Side-chain substitutions in a nanobody directed at a DUF433 protein

The target is a DUF433 domain-containing protein from Xenococcus sp. PCC 7305: MFSTIKLEDYFDFYSANDIRLKGHRVGIENILDYYLEGYTPEEINGNLPSLSLEEIHATITYYLHNRPQIDTYLADLTEDREQRYQEFYVNPPAIVRKLQAEMARRVTKKR

The starting nanobody, numbered sequentially rather than by an antibody scheme, is: QVQLVESGGGLVQAGGSLRLSCAASGSIENARFLGWYRQAPGKQRELVAAIFFETIIKYADSVKGRFTLSRDNAKNTVYLQMNSLKPEDTAVYYCNVYKGGDYWGQGTQVTVSS

Computed backbone of the complex, before any changes:
Amino acid sequence: MFSTIKLEDYFDFYSANDIRLKGHRVGIENILDYYLEGYTPEEINGNLPSLSLEEIHATITYYLHNRPQIDTYLADLTEDREQRYQEFYVNPPAIVRKLQAEMARRVTKKR
Amino acid sequence: QVQLVESGGGLVQAGGSLRLSCAASGSIENARFLGWYRQAPGKQRELVAAIFFETIIKYADSVKGRFTLSRDNAKNTVYLQMNSLKPEDTAVYYCNVYKGGDYWGQGTQVTVSS
């Protein structure tokens, strides 16, 4: 008996912003970021050796079938990463603030 | 900004049925996520049923075959039909919509007595 596999069966959908390959901690964005930079599935496998070529191709196929929706998904993940990066520079951790203040005092002393 | 109002919760005997409704203040069309989570006391919130990307319907294994997710875009409403209810389905059920932002309802209590 041949089984029928739906393309979405390769993934776990944890939330609106968290889609991973089933059985892995790898988000689809980790594969798709490579693909969108021009990497072949074999090159992606070389960089993510825990994944099979089947899983990589399934992710690319899923993307190509749902391009408008996944483009927005990837854009939201990029925006969230950028927001956390900006929050670090606007309100850095206490240790970074101490280092910045110490460097400022050292510059003032040399004058 | 989207407001979500859940209704339809309550007390029901095991084997019974309830239909939860989630009325949204705005359009639910083209949402990335429309669905329901639940949280029992002392447990983490868990996904119950959802529509991802308008077309992918997912159910938690514990509710497959008993719960049915549906929607009415004209009424901006998401439904959860819960049949063959078990005491372990007792929880607060939360509606969640992701569309240009992450929106949550206040929750509706479902209590299933043995």

All structures and binding effects described here, however plausible, are computed predictions and have not been measured.

The first variant changes I to T at position 56, in the binder's CDR2 loop, where isoleucine rests against target residues E8, F13 and Y62. The modelled interaction is about as strong as before, and the starting design is retained. Threonine still touches E8 and F13 and now hydrogen-bonds to Y62. Nearby, binder F53 reaches target Y62 and I70, and binder T55 hydrogen-bonds to target N66. These gains may simply offset the loss of nonpolar surface.

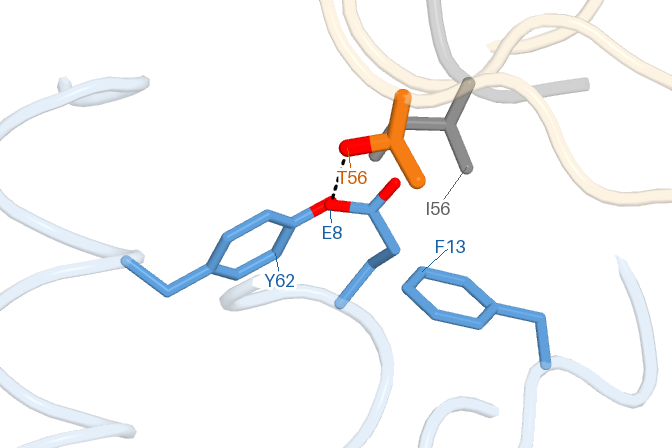
I to T at position 56, with the old side chain gray, the new one orange and target E8, F13 and Y62 blue. These views use one predicted model apiece and draw its polar contacts as dashes; only those that persist from model to model count as bonds in the text.

The next substitution is K to R at position 58, also in CDR2, where lysine lies near the positive charge of target K22. It is predicted to improve binding and is carried forward. Arginine forms a salt bridge with target D9, hydrogen-bonds to the backbone of E8 and lies against F13. Its longer reach and flat guanidinium group probably turn a poorly placed charge into a useful one.

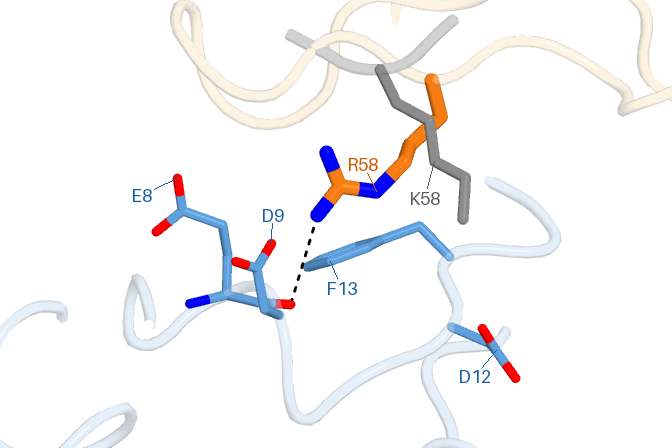
K to R at position 58, with target E8, D9, D12 and F13.

With R58 in place, F to M at position 52 replaces a CDR2 ring that contacts target F13 and S15. The modelled interaction gets weaker. Methionine keeps the contact with F13 but loses S15, suggesting that a flexible chain covers this surface less well than a flat ring.

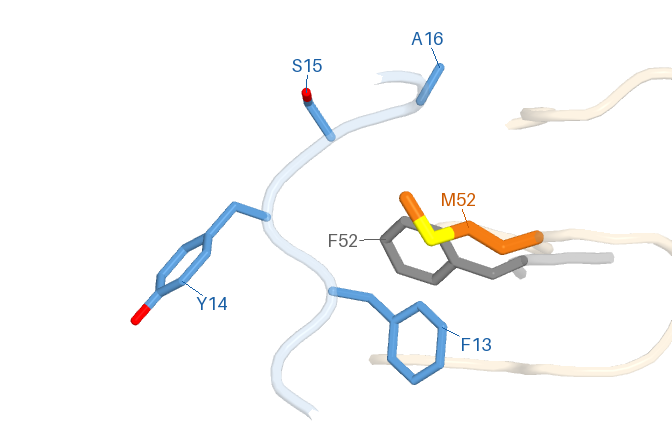
F to M at position 52, with target F13, Y14, S15 and A16.

In the best design so far, binder I56 touches target E8 and F13. Changing I to A at position 56 gives a variant that is inferior by the score. Alanine touches the same residues, and binder F53 gains target I70, so no lost partner explains the result. A methyl group may bury too little surface while offering no hydrogen bond in return.

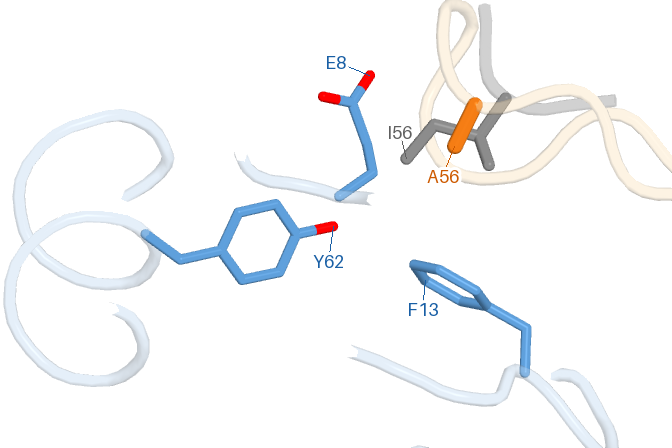
I to A at position 56, beside target E8, F13 and Y62.

F to N at position 52 puts a small amide where the ring meets target F13 and S15. The calculation strongly disfavors it. No reliable binding arrangement emerges, plausibly because a short polar side chain cannot replace the nonpolar contact with the target's F13.

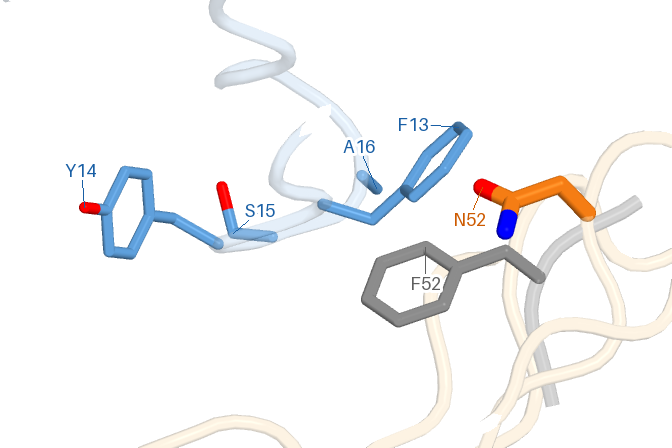
F to N at position 52, beside target F13, Y14, S15 and A16.

The neighboring CDR2 ring, which sits against target I19 and Q69, is changed from F to L at position 53. This is predicted to impair binding severely. The binder's placement becomes uncertain, so new contacts cannot be assigned. Since leucine is also hydrophobic, the size or flatness of the ring seems to matter.

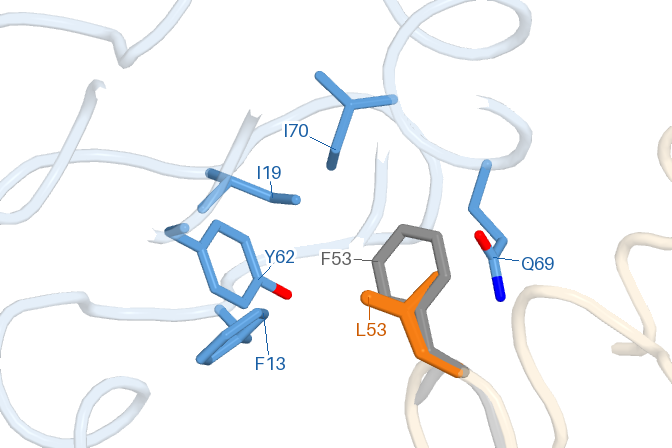
F to L at position 53, overlaid on the earlier design's pose, with target F13, I19, Y62, Q69 and I70.

In CDR1, R to L at position 32 replaces an arginine that lies against target A16 and Y73, hydrogen-bonds to N17 and forms a salt bridge with D76. The modelled interaction becomes much weaker. The complex has no dependable geometry, perhaps because leucine offers nothing to those polar partners.

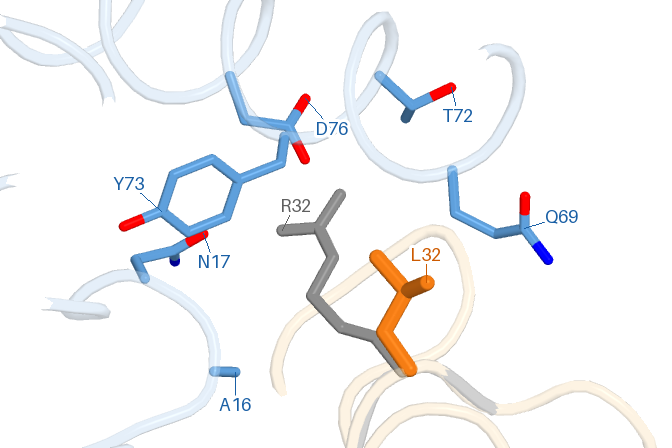
R to L at position 32, overlaid on the earlier design's pose, with target A16, N17, Y73 and D76.

R to S at position 32 sets a small hydroxyl side chain where arginine spans target A16, N17, Y73 and D76. This variant is far inferior by the score, and its docking is uncertain. Serine can form hydrogen bonds, but it is uncharged and probably too short to span the site.

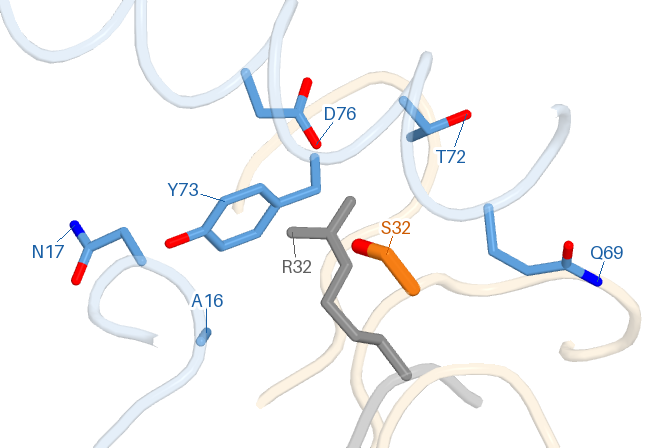
R to S at position 32, with target A16, N17, Y73 and D76.

Back in CDR2, R to S at position 58 exchanges the side chain that engages target D9, F13 and the backbone of E8. The calculation disfavors the change. Serine makes no lasting contact with the target, although binder R32 gains a hydrogen bond to the backbone of target T72 and binder I56 touches target Y62. Arginine's advantage therefore seems to come from its own contacts, beyond any relief of repulsion between the lysines.

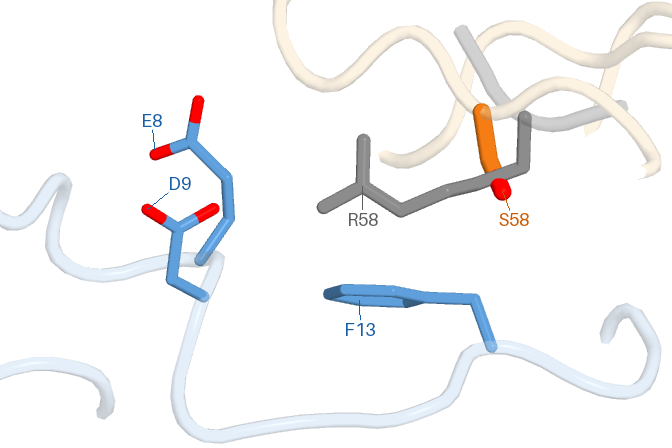
R to S at position 58, with target E8, D9 and F13.

R to K at position 32 presents a different positive group to target D76, at the site where arginine also meets A16, N17 and Y73. Predicted binding is greatly impaired, with no trustworthy model of the complex. Charge alone appears insufficient, since lysine lacks the reach and the planar set of hydrogen-bond donors that arginine provides.

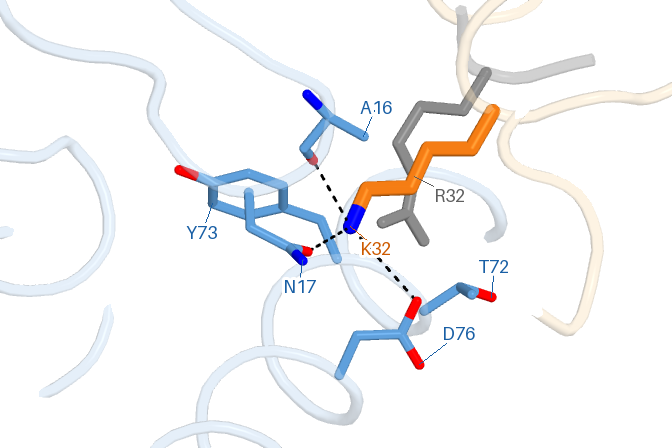
R to K at position 32, with target A16, N17, T72, Y73 and D76.

Another variant, R to N at position 32, puts a neutral amide in place of the group that bonds to target N17 and D76. It is strongly disfavored by the calculation, which leaves the binding mode unresolved. Asparagine likely cannot reach both partners, and it cannot form a salt bridge.

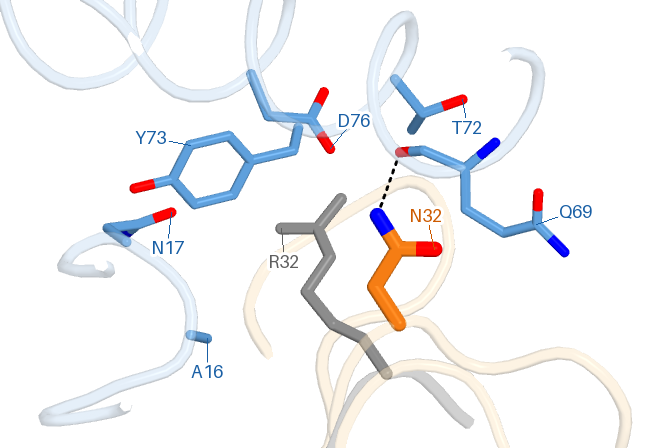
R to N at position 32, beside target A16, N17, Y73 and D76.

F to L at position 33 alters the adjacent CDR1 residue, which touches target S15 and A16 in the best design so far. The modelled interaction gets stronger, and L33 is kept along with R58. Leucine touches the same residues, while binder R32 gains a hydrogen bond to the backbone of target A16 and binder F53 meets target F13. The smaller side chain may let its neighbors settle more closely on the target.

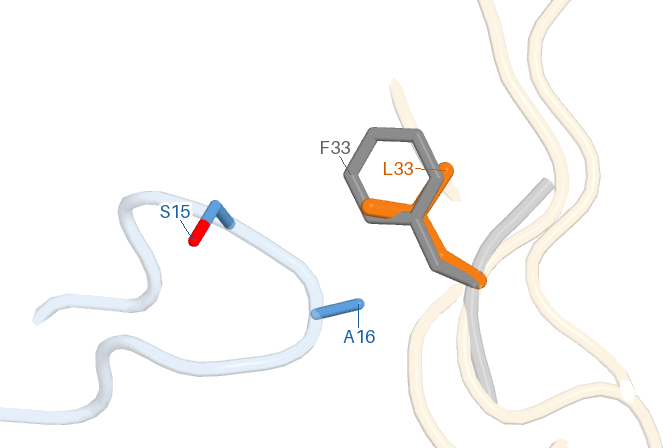
F to L at position 33, with target S15 and A16.

On this background, F to Y at position 52 adds a hydroxyl to the ring that contacts target F13 and S15. By the score, the result is far inferior. The binder cannot be placed with confidence; the hydroxyl may crowd the site or be buried without a partner.

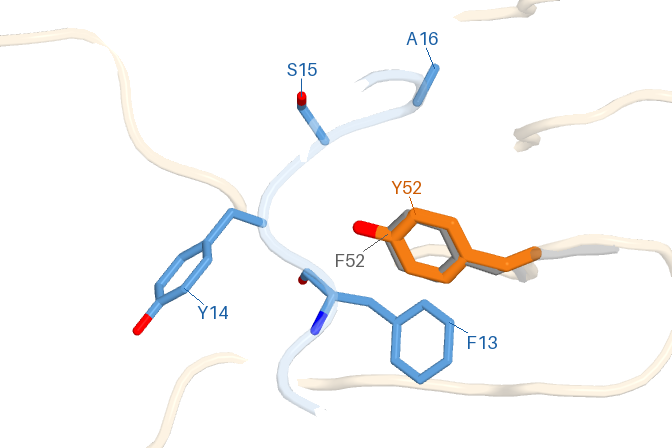
F to Y at position 52, overlaid on the earlier design's pose, with target F13, Y14, S15 and A16.

I to S at position 56 introduces a small polar residue where isoleucine leans on target E8 and F13. The calculation favors it, and S56 joins L33 and R58 in the best design so far. Serine hydrogen-bonds to target E8 and Y62 and stays close against E8, while binder F53 gains target Y62, I70 and Y73. In exchange, F53 leaves target F13, and binder R32 and R58 lose their hydrogen bonds to the target backbone. Alanine is small and threonine has a hydroxyl, yet neither improves the prediction on its earlier background. The benefit may thus require both a hydroxyl and little bulk, letting F53 lie more fully against the target's helical surface.

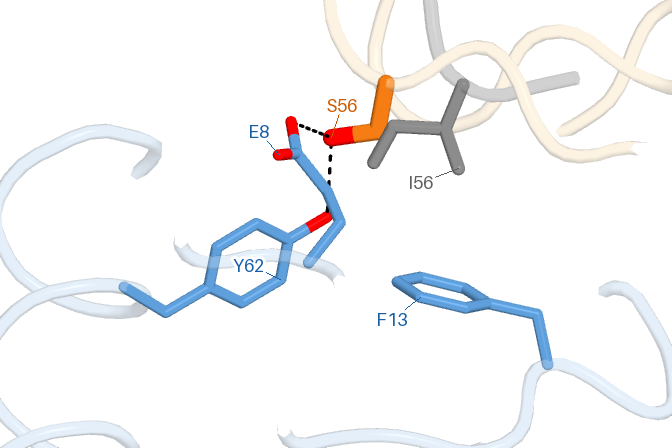
I to S at position 56, with target E8, F13 and Y62.

F to Y at position 52 is now made alongside S56, with the original ring still against target F13 and S15. The modelled interaction gets much weaker. Here tyrosine retains both partners, so the contacts do not explain the loss, though the cost of burying a hydroxyl remains a possibility.

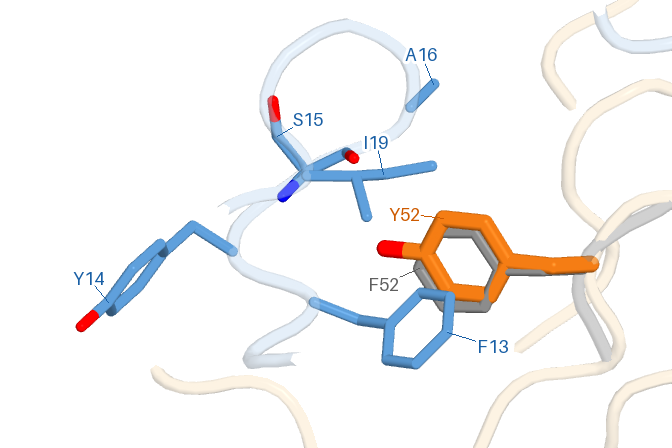
F to Y at position 52, with target F13, Y14, S15, A16 and I19.

L to F at position 33 restores the starting residue where leucine touches target S15 and A16. The reversion is predicted to impair binding, so leucine stays. Phenylalanine now contacts only A16, which supports the inference that leucine fits these small target residues better.

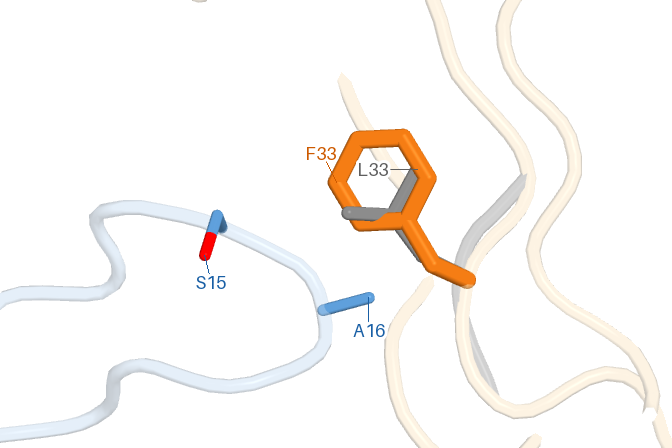
L to F at position 33, beside target S15 and A16.

R to F at position 32 brings an aromatic ring to the site where arginine lies along target A16 and Y73 and bonds to N17 and D76. The calculation heavily disfavors this variant and finds no convincing placement for it. Any ring contact with Y73 presumably fails to repay the lost polar bonds.

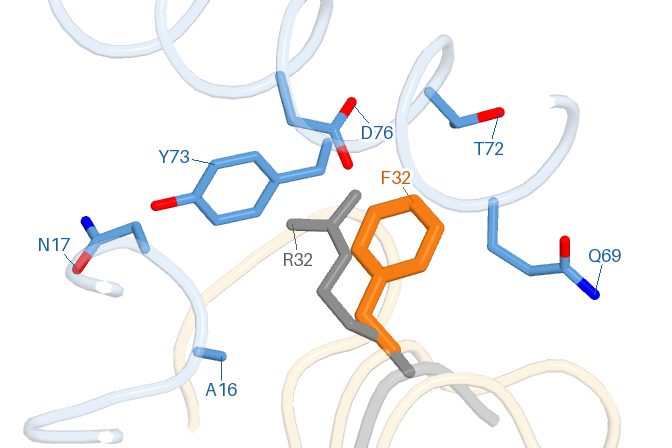
R to F at position 32, with target A16, N17, Y73 and D76.

R to I at position 32 places a branched hydrocarbon among the same target partners, A16, N17, Y73 and D76. The modelled interaction weakens, though less drastically than with the other replacements here. Isoleucine contacts target A16, T72 and Y73 but makes neither the salt bridge nor the hydrogen bond, and binder Y98 loses its hold on target N17. Nonpolar contact seems to replace part of arginine's role; why isoleucine manages this better than leucine is unclear.

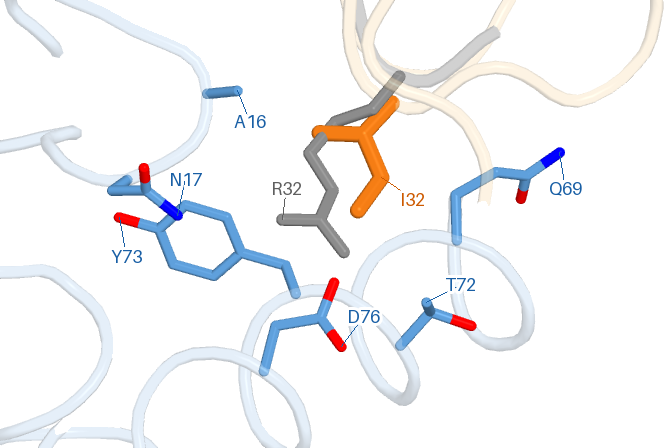
R to I at position 32, with target A16, N17, T72, Y73 and D76.

In CDR3, Y to P at position 98 replaces a tyrosine that rests on target A16 and N17 and hydrogen-bonds to the latter. The variant is far inferior by the score, and its orientation on the target is uncertain. Proline lacks both the aromatic ring and the hydroxyl, and it may also distort the binder's backbone.

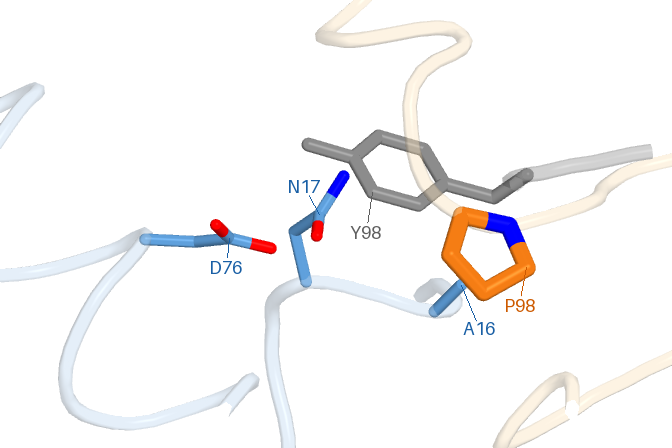
Y to P at position 98, with target A16, N17 and D76.

The best design overall carries F to L at position 33, I to S at position 56 and K to R at position 58. It is far superior to the start by the score, and its interface is predicted with moderate confidence. Its sequence is: QVQLVESGGGLVQAGGSLRLSCAASGSIENARLLGWYRQAPGKQRELVAAIFFETSIRYADSVKGRFTLSRDNAKNTVYLQMNSLKPEDTAVYYCNVYKGGDYWGQGTQVTVSS

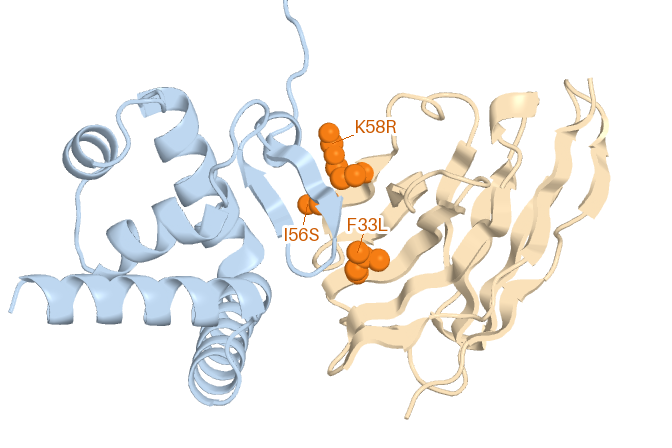
The final complex, with the target pale blue, the binder pale orange and the side chains that differ from the start as orange spheres.

Against this target, the predictions favor a binder anchored by R32, F52, F53 and Y98. Arginine at position 32 combines contact with target A16 and Y73 with polar bonds to N17 and D76, and none of the charged, polar or hydrophobic replacements tried matches it. Phenylalanine suits position 52, over the target's strand residues F13 and S15, and position 53, against target I19, Y62, Q69, I70 and Y73. Tyrosine at position 98 covers the target loop at A16 and N17. The evidence at positions 53 and 98 is narrower, since only leucine and proline, respectively, are compared.

Around these anchors, the calculation prefers leucine at position 33 against target S15 and A16, a small hydroxyl side chain at position 56 for target E8 and Y62, and arginine at position 58 to pair with target D9. In the final model, binder T55 also hydrogen-bonds to target N66, and framework residue Y37 to the backbone of target Y14, though neither is varied. The changes to avoid, by these predictions, are giving up either arginine, removing the rings at positions 52, 53 or 98, adding a hydroxyl to the ring at position 52, returning to phenylalanine at position 33, and shrinking position 56 without supplying a hydrogen bond.